The target is an EthD domain-containing protein from Pseudomonadota.

Target sequence: MPVSLQVAYPTRDDTTFDYDYYLTTHMGLVAEHMGPHIQNTVVTKGLAGGPDTPPPFHAIATIVFADQNAMNAAMKASGPVVSDIPNFYNSAPQMLIGEVVG

Starting nanobody, numbered sequentially rather than by an antibody scheme: EVQLVESGGGVVQPGGSLRLSCAASGFTISRASMYWYRQAAGIERELIASITKGGKIDYADSVKGRFTISRDNSENTMYLQMNSLRAEDTGLYYCVKLVINNRGGETYTIYKHWGQGTLVTVSS

This is the structural model for those sequences.
Amino acid sequence: MPVSLQVAYPTRDDTTFDYDYYLTTHMGLVAEHMGPHIQNTVVTKGLAGGPDTPPPFHAIATIVFADQNAMNAAMKASGPVVSDIPNFYNSAPQMLIGEVVG
Amino acid sequence: EVQLVESGGGVVQPGGSLRLSCAASGFTISRASMYWYRQAAGIERELIASITKGGKIDYADSVKGRFTISRDNSENTMYLQMNSLRAEDTGLYYCVKLVINNRGGETYTIYKHWGQGTLVTVSS
Repeated sequence: MPVSLQVAYPTRDDTTFDYDYYLTTHMGLVAEHMGPHIQNTVVTKGLAGGPDTPPPFHAIATIVFADQNAMNAAMKASGPVVSDIPNFYNSAPQMLIGEVVG
Repeated sequence: EVQLVESGGGVVQPGGSLRLSCAASGFTISRASMYWYRQAAGIERELIASITKGGKIDYADSVKGRFTISRDNSENTMYLQMNSLRAEDTGLYYCVKLVINNRGGETYTIYKHWGQGTLVTVSS
């Protein structure tokens, strides 16, 4: 049964997010360390929260794993990925671990 | 277009050896993270060996010491040397490429491209 980890990076007045670093260096680390365990990913850049509404998140990454065992292995390997977050984002991300139902 | 073609599967007795090949086209194999997976009937696919684009190699405990992943960049081919084969090694063996798309775009995806597999049967 596929499971997912979603990582969202909230937007606030004092947050900064280095998109170029994220999409190159950080996602490179994801591929290197977690790639063997990942089924697929989608990473989106926040564009808006609705008409005339700023995006509530700088970005959201969705990482899908084939099963719980794959996600556990990826999380075990994720130390270098997690440690890299301060290099592109100056706040704490939000996380959701979920079951893929659709 | 990315293509992965596995070959070298067959029937072998326990204790025997086989070398699987994965011929790659549409990309440079030395610049990609590549994997071997296997699947026995009725069981989930198992990651058994990996080689990253940086050259880091890892193996599942079930095959460590018996299997060796390698690549030949001049032939754009990845190999799996399988020694000391056991009945539990029977299965369909897949060559897999990690695909990374949309560099610099608004979306960024990672997914796996799978070959069609080559069958390995270990029986006495």

All structures here are computer predictions, and every outcome is calculated from the modelled interface rather than measured.

## Mutant 1: I110->H

In the binder's CDR3 loop, I110 rests against target A31 and T41, and its backbone hydrogen-bonds to T41. True or false: I110->H would cost some binding?

Prediction: True, and the loss is large. The mutant has no reliable bound position, probably because a polar ring suits this largely nonpolar spot poorly.

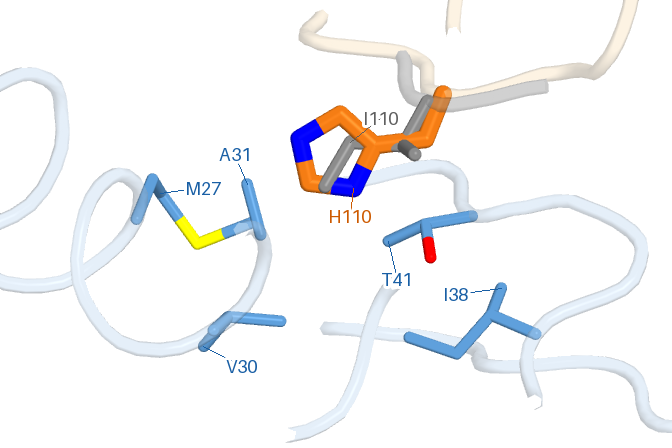
I110->H, with the old side chain gray, the new one orange, and target M27, V30, A31, I38 and T41 blue. Here and below, any dashes link polar atoms that lie close in one sampled model; the text follows the consensus of the predictions, so the two can differ.

## Mutant 2: L98->H

Binder L98, also in CDR3, lies against target A31 and G35. Is L98->H a gain, a loss or neutral for binding?

Prediction: A large loss. The docking becomes uncertain. Alanine and glycine offer no side-chain hydrogen bonds, so burying histidine against them likely brings little reward.

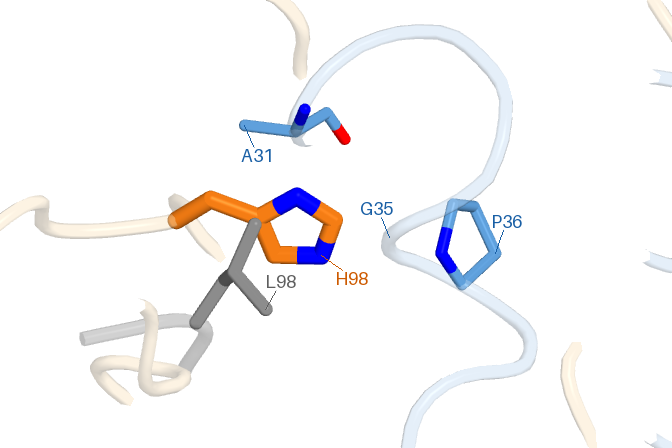
L98->H beside target A31, G35 and P36.

## Mutant 3: Y35->S

In CDR1, binder Y35 leans on target P36. Does Y35->S make binding tighter, looser or the same?

Prediction: Looser. No dependable complex emerges. Aromatic rings stack well on proline, and serine is probably too small to replace that contact.

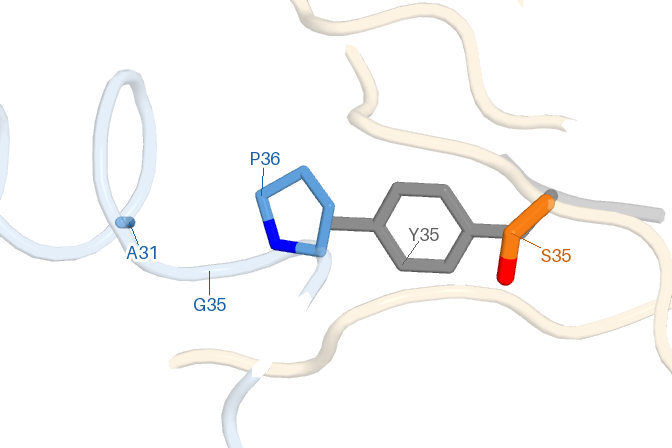
Y35->S near target A31, G35 and P36.

## Mutant 4: Y108->F

Binder Y108 in CDR3 nestles among target L23, M27 and V43, pairing its backbone with V43. True or false: Y108->F would weaken binding?

Prediction: True, by a wide margin. Removing just the hydroxyl leaves the binder's placement in doubt. The parent's contacts do not explain why that group matters.

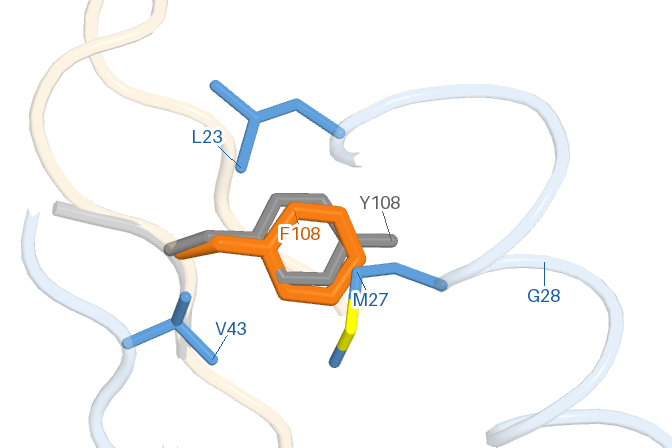
Y108->F among target L23, M27, G28 and V43.

## Mutant 5: Y35->W

Y35->W enlarges the binder ring that meets target P36. Should this count as a gain, a loss or neutral?

Prediction: A large loss. The model cannot settle on a binding geometry. Since serine also does worse, the site may need a ring of about tyrosine's size.

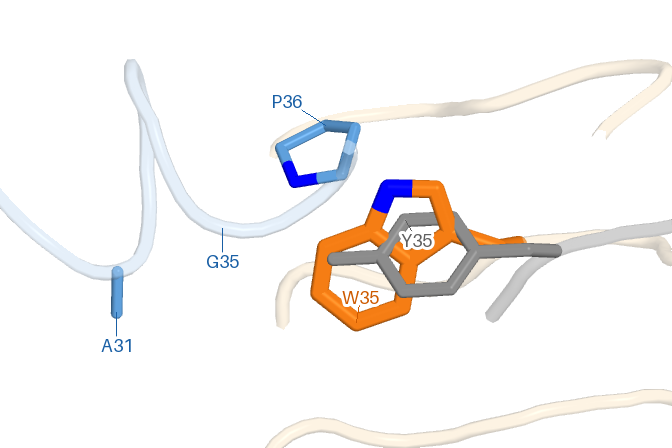
Y35->W alongside target A31, G35 and P36.

## Mutant 6: G105->I

Binder G105 in CDR3 only grazes target L23. What is the verdict on G105->I: tighter, looser or the same?

Prediction: Much looser. No trustworthy contacts can be assigned. Glycine allows backbone angles that isoleucine resists, and the loop may need them to turn.

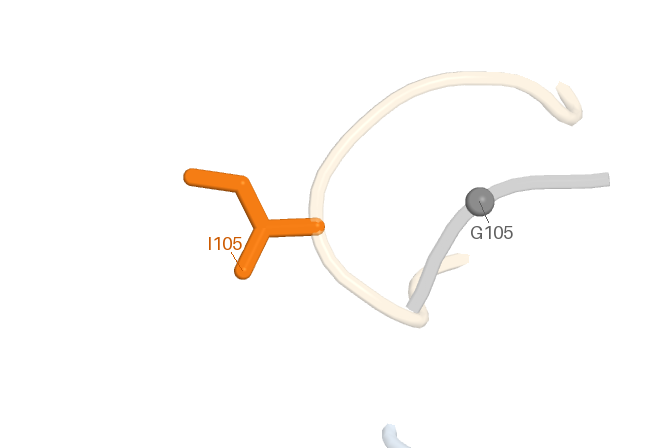
G105->I laid onto the parent's pose, with no target residue close enough to draw.

## Mutant 7: E106->L

Binder E106 in CDR3 shares a backbone hydrogen bond with target K45. True or false: E106->L would give up some binding?

Prediction: True, binding is reduced. The bound arrangement is unclear. Leucine could make the same backbone bond, so the loss may reflect glutamate's charge near the lysine, or its comfort in water.

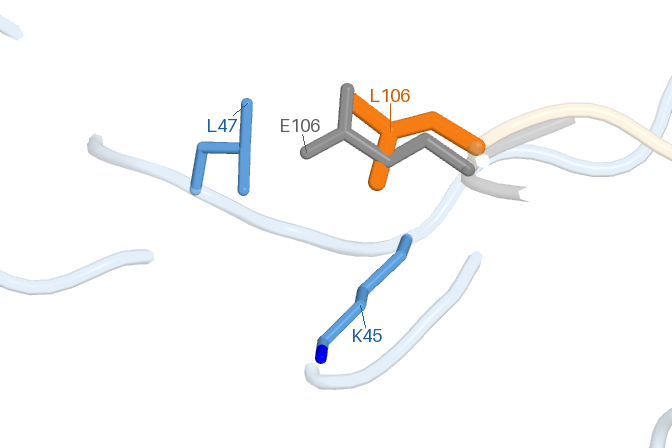
E106->L next to target K45 and L47.

## Mutant 8: Y35->N

Y35->N replaces the binder's ring against target P36 with a short amide. Gain, loss or neutral?

Prediction: A large loss. The mutant finds no convincing fit. Serine, tryptophan and asparagine all fall short, suggesting that both tyrosine's flat face and its size matter.

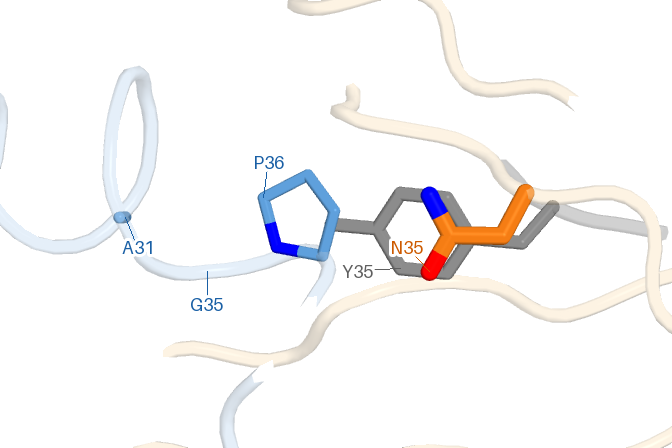
Y35->N with target A31, G35 and P36.

## Mutant 9: E106->W

E106->W puts a bulky aromatic where the binder's backbone pairs with target K45. Is binding tighter, looser or the same?

Prediction: Much looser. The complex is again poorly defined. As with leucine, trading a negative charge for a greasy side chain seems the likely problem, perhaps worsened by bulk.

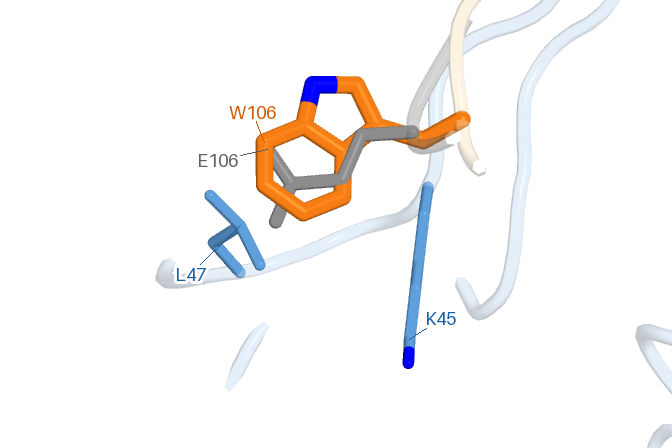
E106->W beside target K45 and L47.

## Mutant 10: K56->R

Binder K56 in CDR2 makes no consistent contact with the target. True or false: K56->R would cost some binding?

Prediction: False; it gains binding and becomes the parent. R56 brushes target E32 and H33. Arginine's longer reach may bring positive charge closer to the glutamate, though such light contact is only a partial explanation.

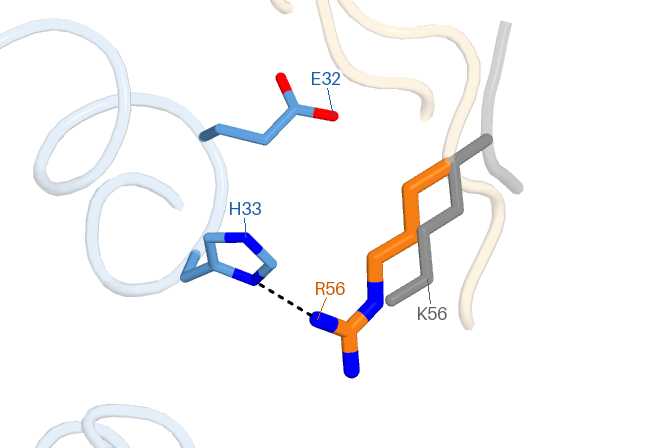
K56->R near target E32 and H33.

## Mutant 11: I100->M

Binder I100 in CDR3 just reaches target A31. Against the parent carrying R56, is I100->M a gain, a loss or neutral?

Prediction: A gain, and the mutation is kept. M100 settles onto target M27 and A31, while binder S50 gains contact with target P36, and binder I110 with target M27. The longer, unbranched side chain probably reaches nonpolar helix surface that isoleucine misses.

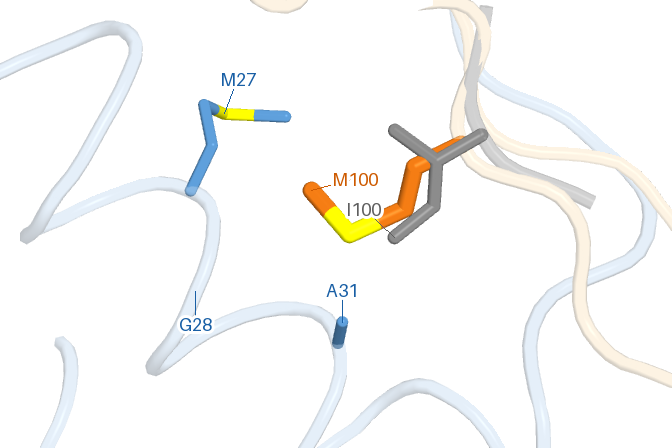
I100->M beside target M27, G28 and A31.

## Mutant 12: K53->F

Binder K53 in CDR2 makes glancing contact with target E32. Does K53->F leave binding tighter, looser or the same?

Prediction: Much looser. The binder cannot be placed with confidence. Phenylalanine removes a positive charge near an acidic residue, plausibly losing an attraction that needs no close packing.

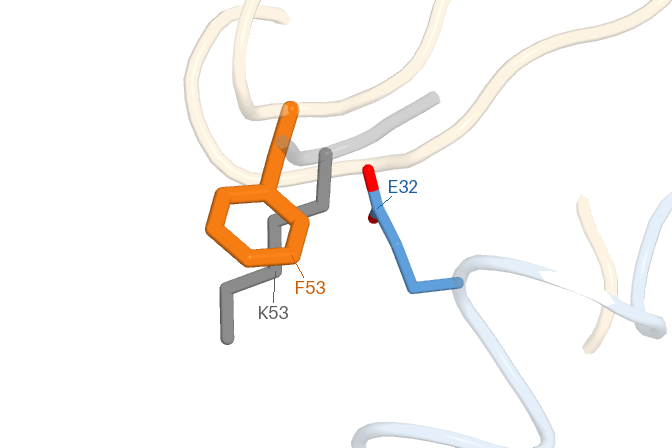
K53->F laid onto the parent's pose, near target E32.

## Mutant 13: I110->M

Binder I110 now touches target M27, A31 and T41, with backbone hydrogen bonding to T41. True or false: I110->M would weaken binding?

Prediction: False; binding improves, making this the new parent. M110 keeps those interactions and adds target V30, while binder Y108 renews its packing against target V43. Unlike histidine, methionine is flexible and nonpolar, which likely lets it fill this site more fully.

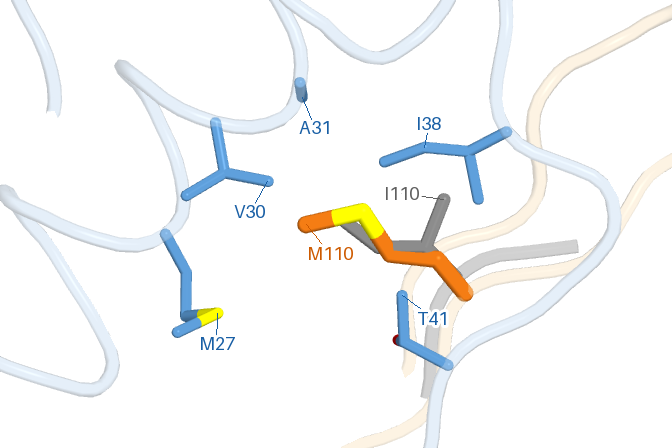
I110->M among target M27, V30, A31, I38 and T41.

## Mutant 14: T107->V

Binder T107 in CDR3 skims target V42, V43 and T44. Which label fits T107->V: gain, loss or neutral?

Prediction: Neutral, or close to it, so the parent keeps threonine. V107 forms a backbone hydrogen bond with target L23 and lies against target M27. This switch from strand to helix partners suggests a different docking with no clear advantage.

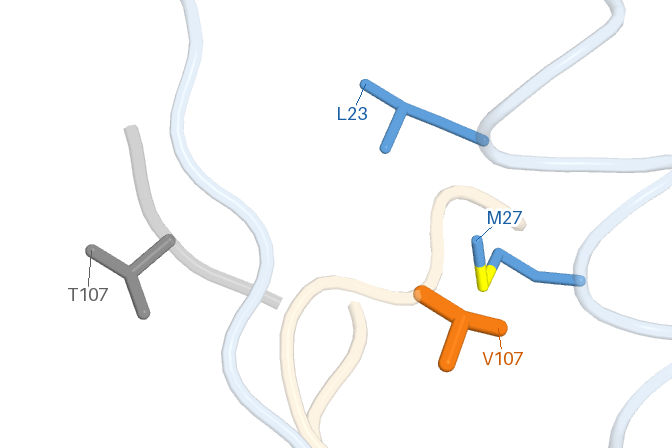
T107->V with the parent laid onto the new pose, near target L23 and M27.

## Mutant 15: K112->F

Binder K112 in CDR3 hydrogen-bonds to the backbone of target G35, P36 and I38. True or false: K112->F would sacrifice binding?

Prediction: True, a great deal of it. No well-defined complex remains. Lysine likely caps exposed carbonyl oxygens at the end of the target's helix, which phenylalanine cannot do.

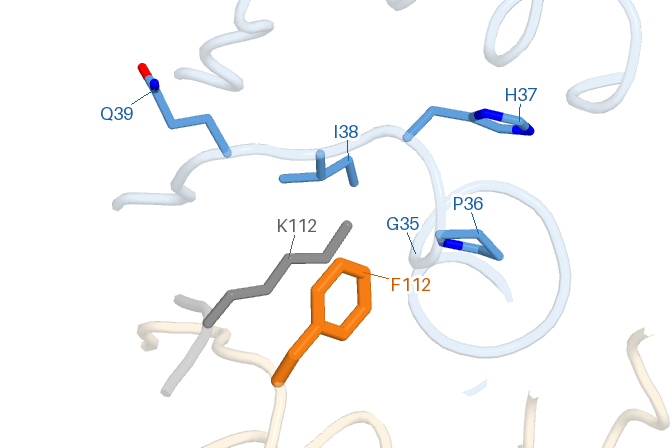
K112->F near target G35, P36, H37, I38 and Q39.

## Mutant 16: Y111->D

In the current parent, Y111 of CDR3 only lightly contacts target Q39 and N40. Is Y111->D a gain, a loss or neutral?

Prediction: A large loss. The docking turns unreliable, which such faint contacts hardly explain. Tyrosine may support the loop's shape, or a negative charge may be unwelcome here.

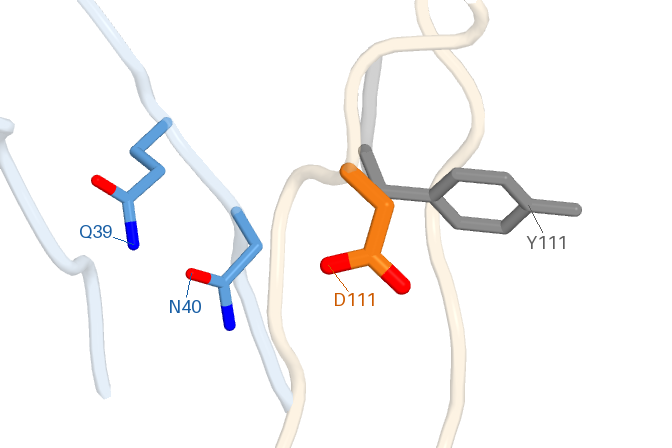
Y111->D laid onto the parent's pose, beside target Q39 and N40.

## Mutant 17: K112->T

K112->T shortens the binder side chain that bonds to the backbone of target G35, P36 and I38. Tighter, looser or the same?

Prediction: Much looser. T112 instead pairs its backbone with target Q39, and binder Y35 gains packing and a hydrogen bond with target G35. These apparently cannot replace lysine's long reach and charged tip, which phenylalanine also lacks.

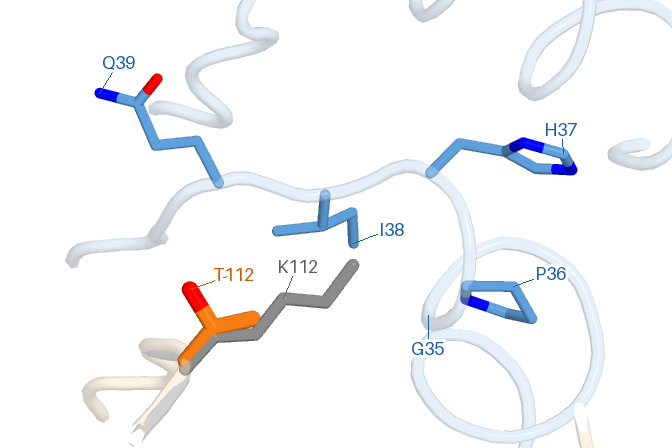
K112->T alongside target G35, P36, H37, I38 and Q39.

## Mutant 18: Y111->A

Y111->A removes the binder ring that brushes target Q39 and N40. What is the verdict: tighter, looser or the same?

Prediction: Looser. A111 still grazes both residues, but binder Y108 loses its packing against target V43. Together with the aspartate result, this suggests that Y111 helps hold CDR3 in position.

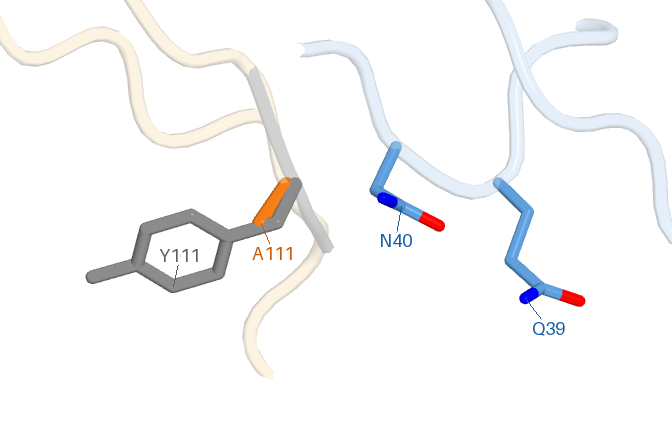
Y111->A next to target Q39 and N40.

## The overall ranking

The best design carries K56->R + I100->M + I110->M. Its interface is confidently modelled, and it is predicted to bind far better than the start.

Final sequence: EVQLVESGGGVVQPGGSLRLSCAASGFTISRASMYWYRQAAGIERELIASITKGGRIDYADSVKGRFTISRDNSENTMYLQMNSLRAEDTGLYYCVKLVMNNRGGETYTMYKHWGQGTLVTVSS

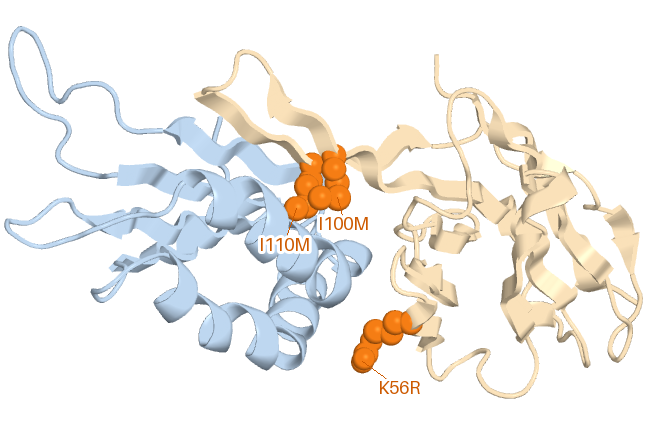
The final complex, with the target pale blue, the binder pale orange, and binder R56, M100 and M110 as orange spheres.

## What this target wants

The predictions favor a CDR3 that runs along the target's strand, with binder residues 106, 108 and 110 pairing backbones with target K45, V43 and T41. Side chains then cover the neighboring helix: binder Y108 meets target L23 and M27, while binder L98, M100 and M110 gather around target A31. Flexible, nonpolar methionine is preferred over isoleucine at both 100 and 110.

At the helix's end, the models favor binder Y35 against target P36, and a lysine at binder position 112 to bond with the target's backbone. Binder Y37, L47 and S50 also contact that proline. Near target E32, they favor a positively charged CDR2 carrying K53 and R56. In the final model, binder T52 and the backbones of K53 and G54 supply the hydrogen bonds to that glutamate.

In the binder, the predictions argue against histidine at 98 or 110, greasy replacements for K53, E106 or K112, and shortening K112 or resizing Y35. They also favor keeping G105, Y111 and the hydroxyl of Y108, whose importance is easy to miss from contacts alone.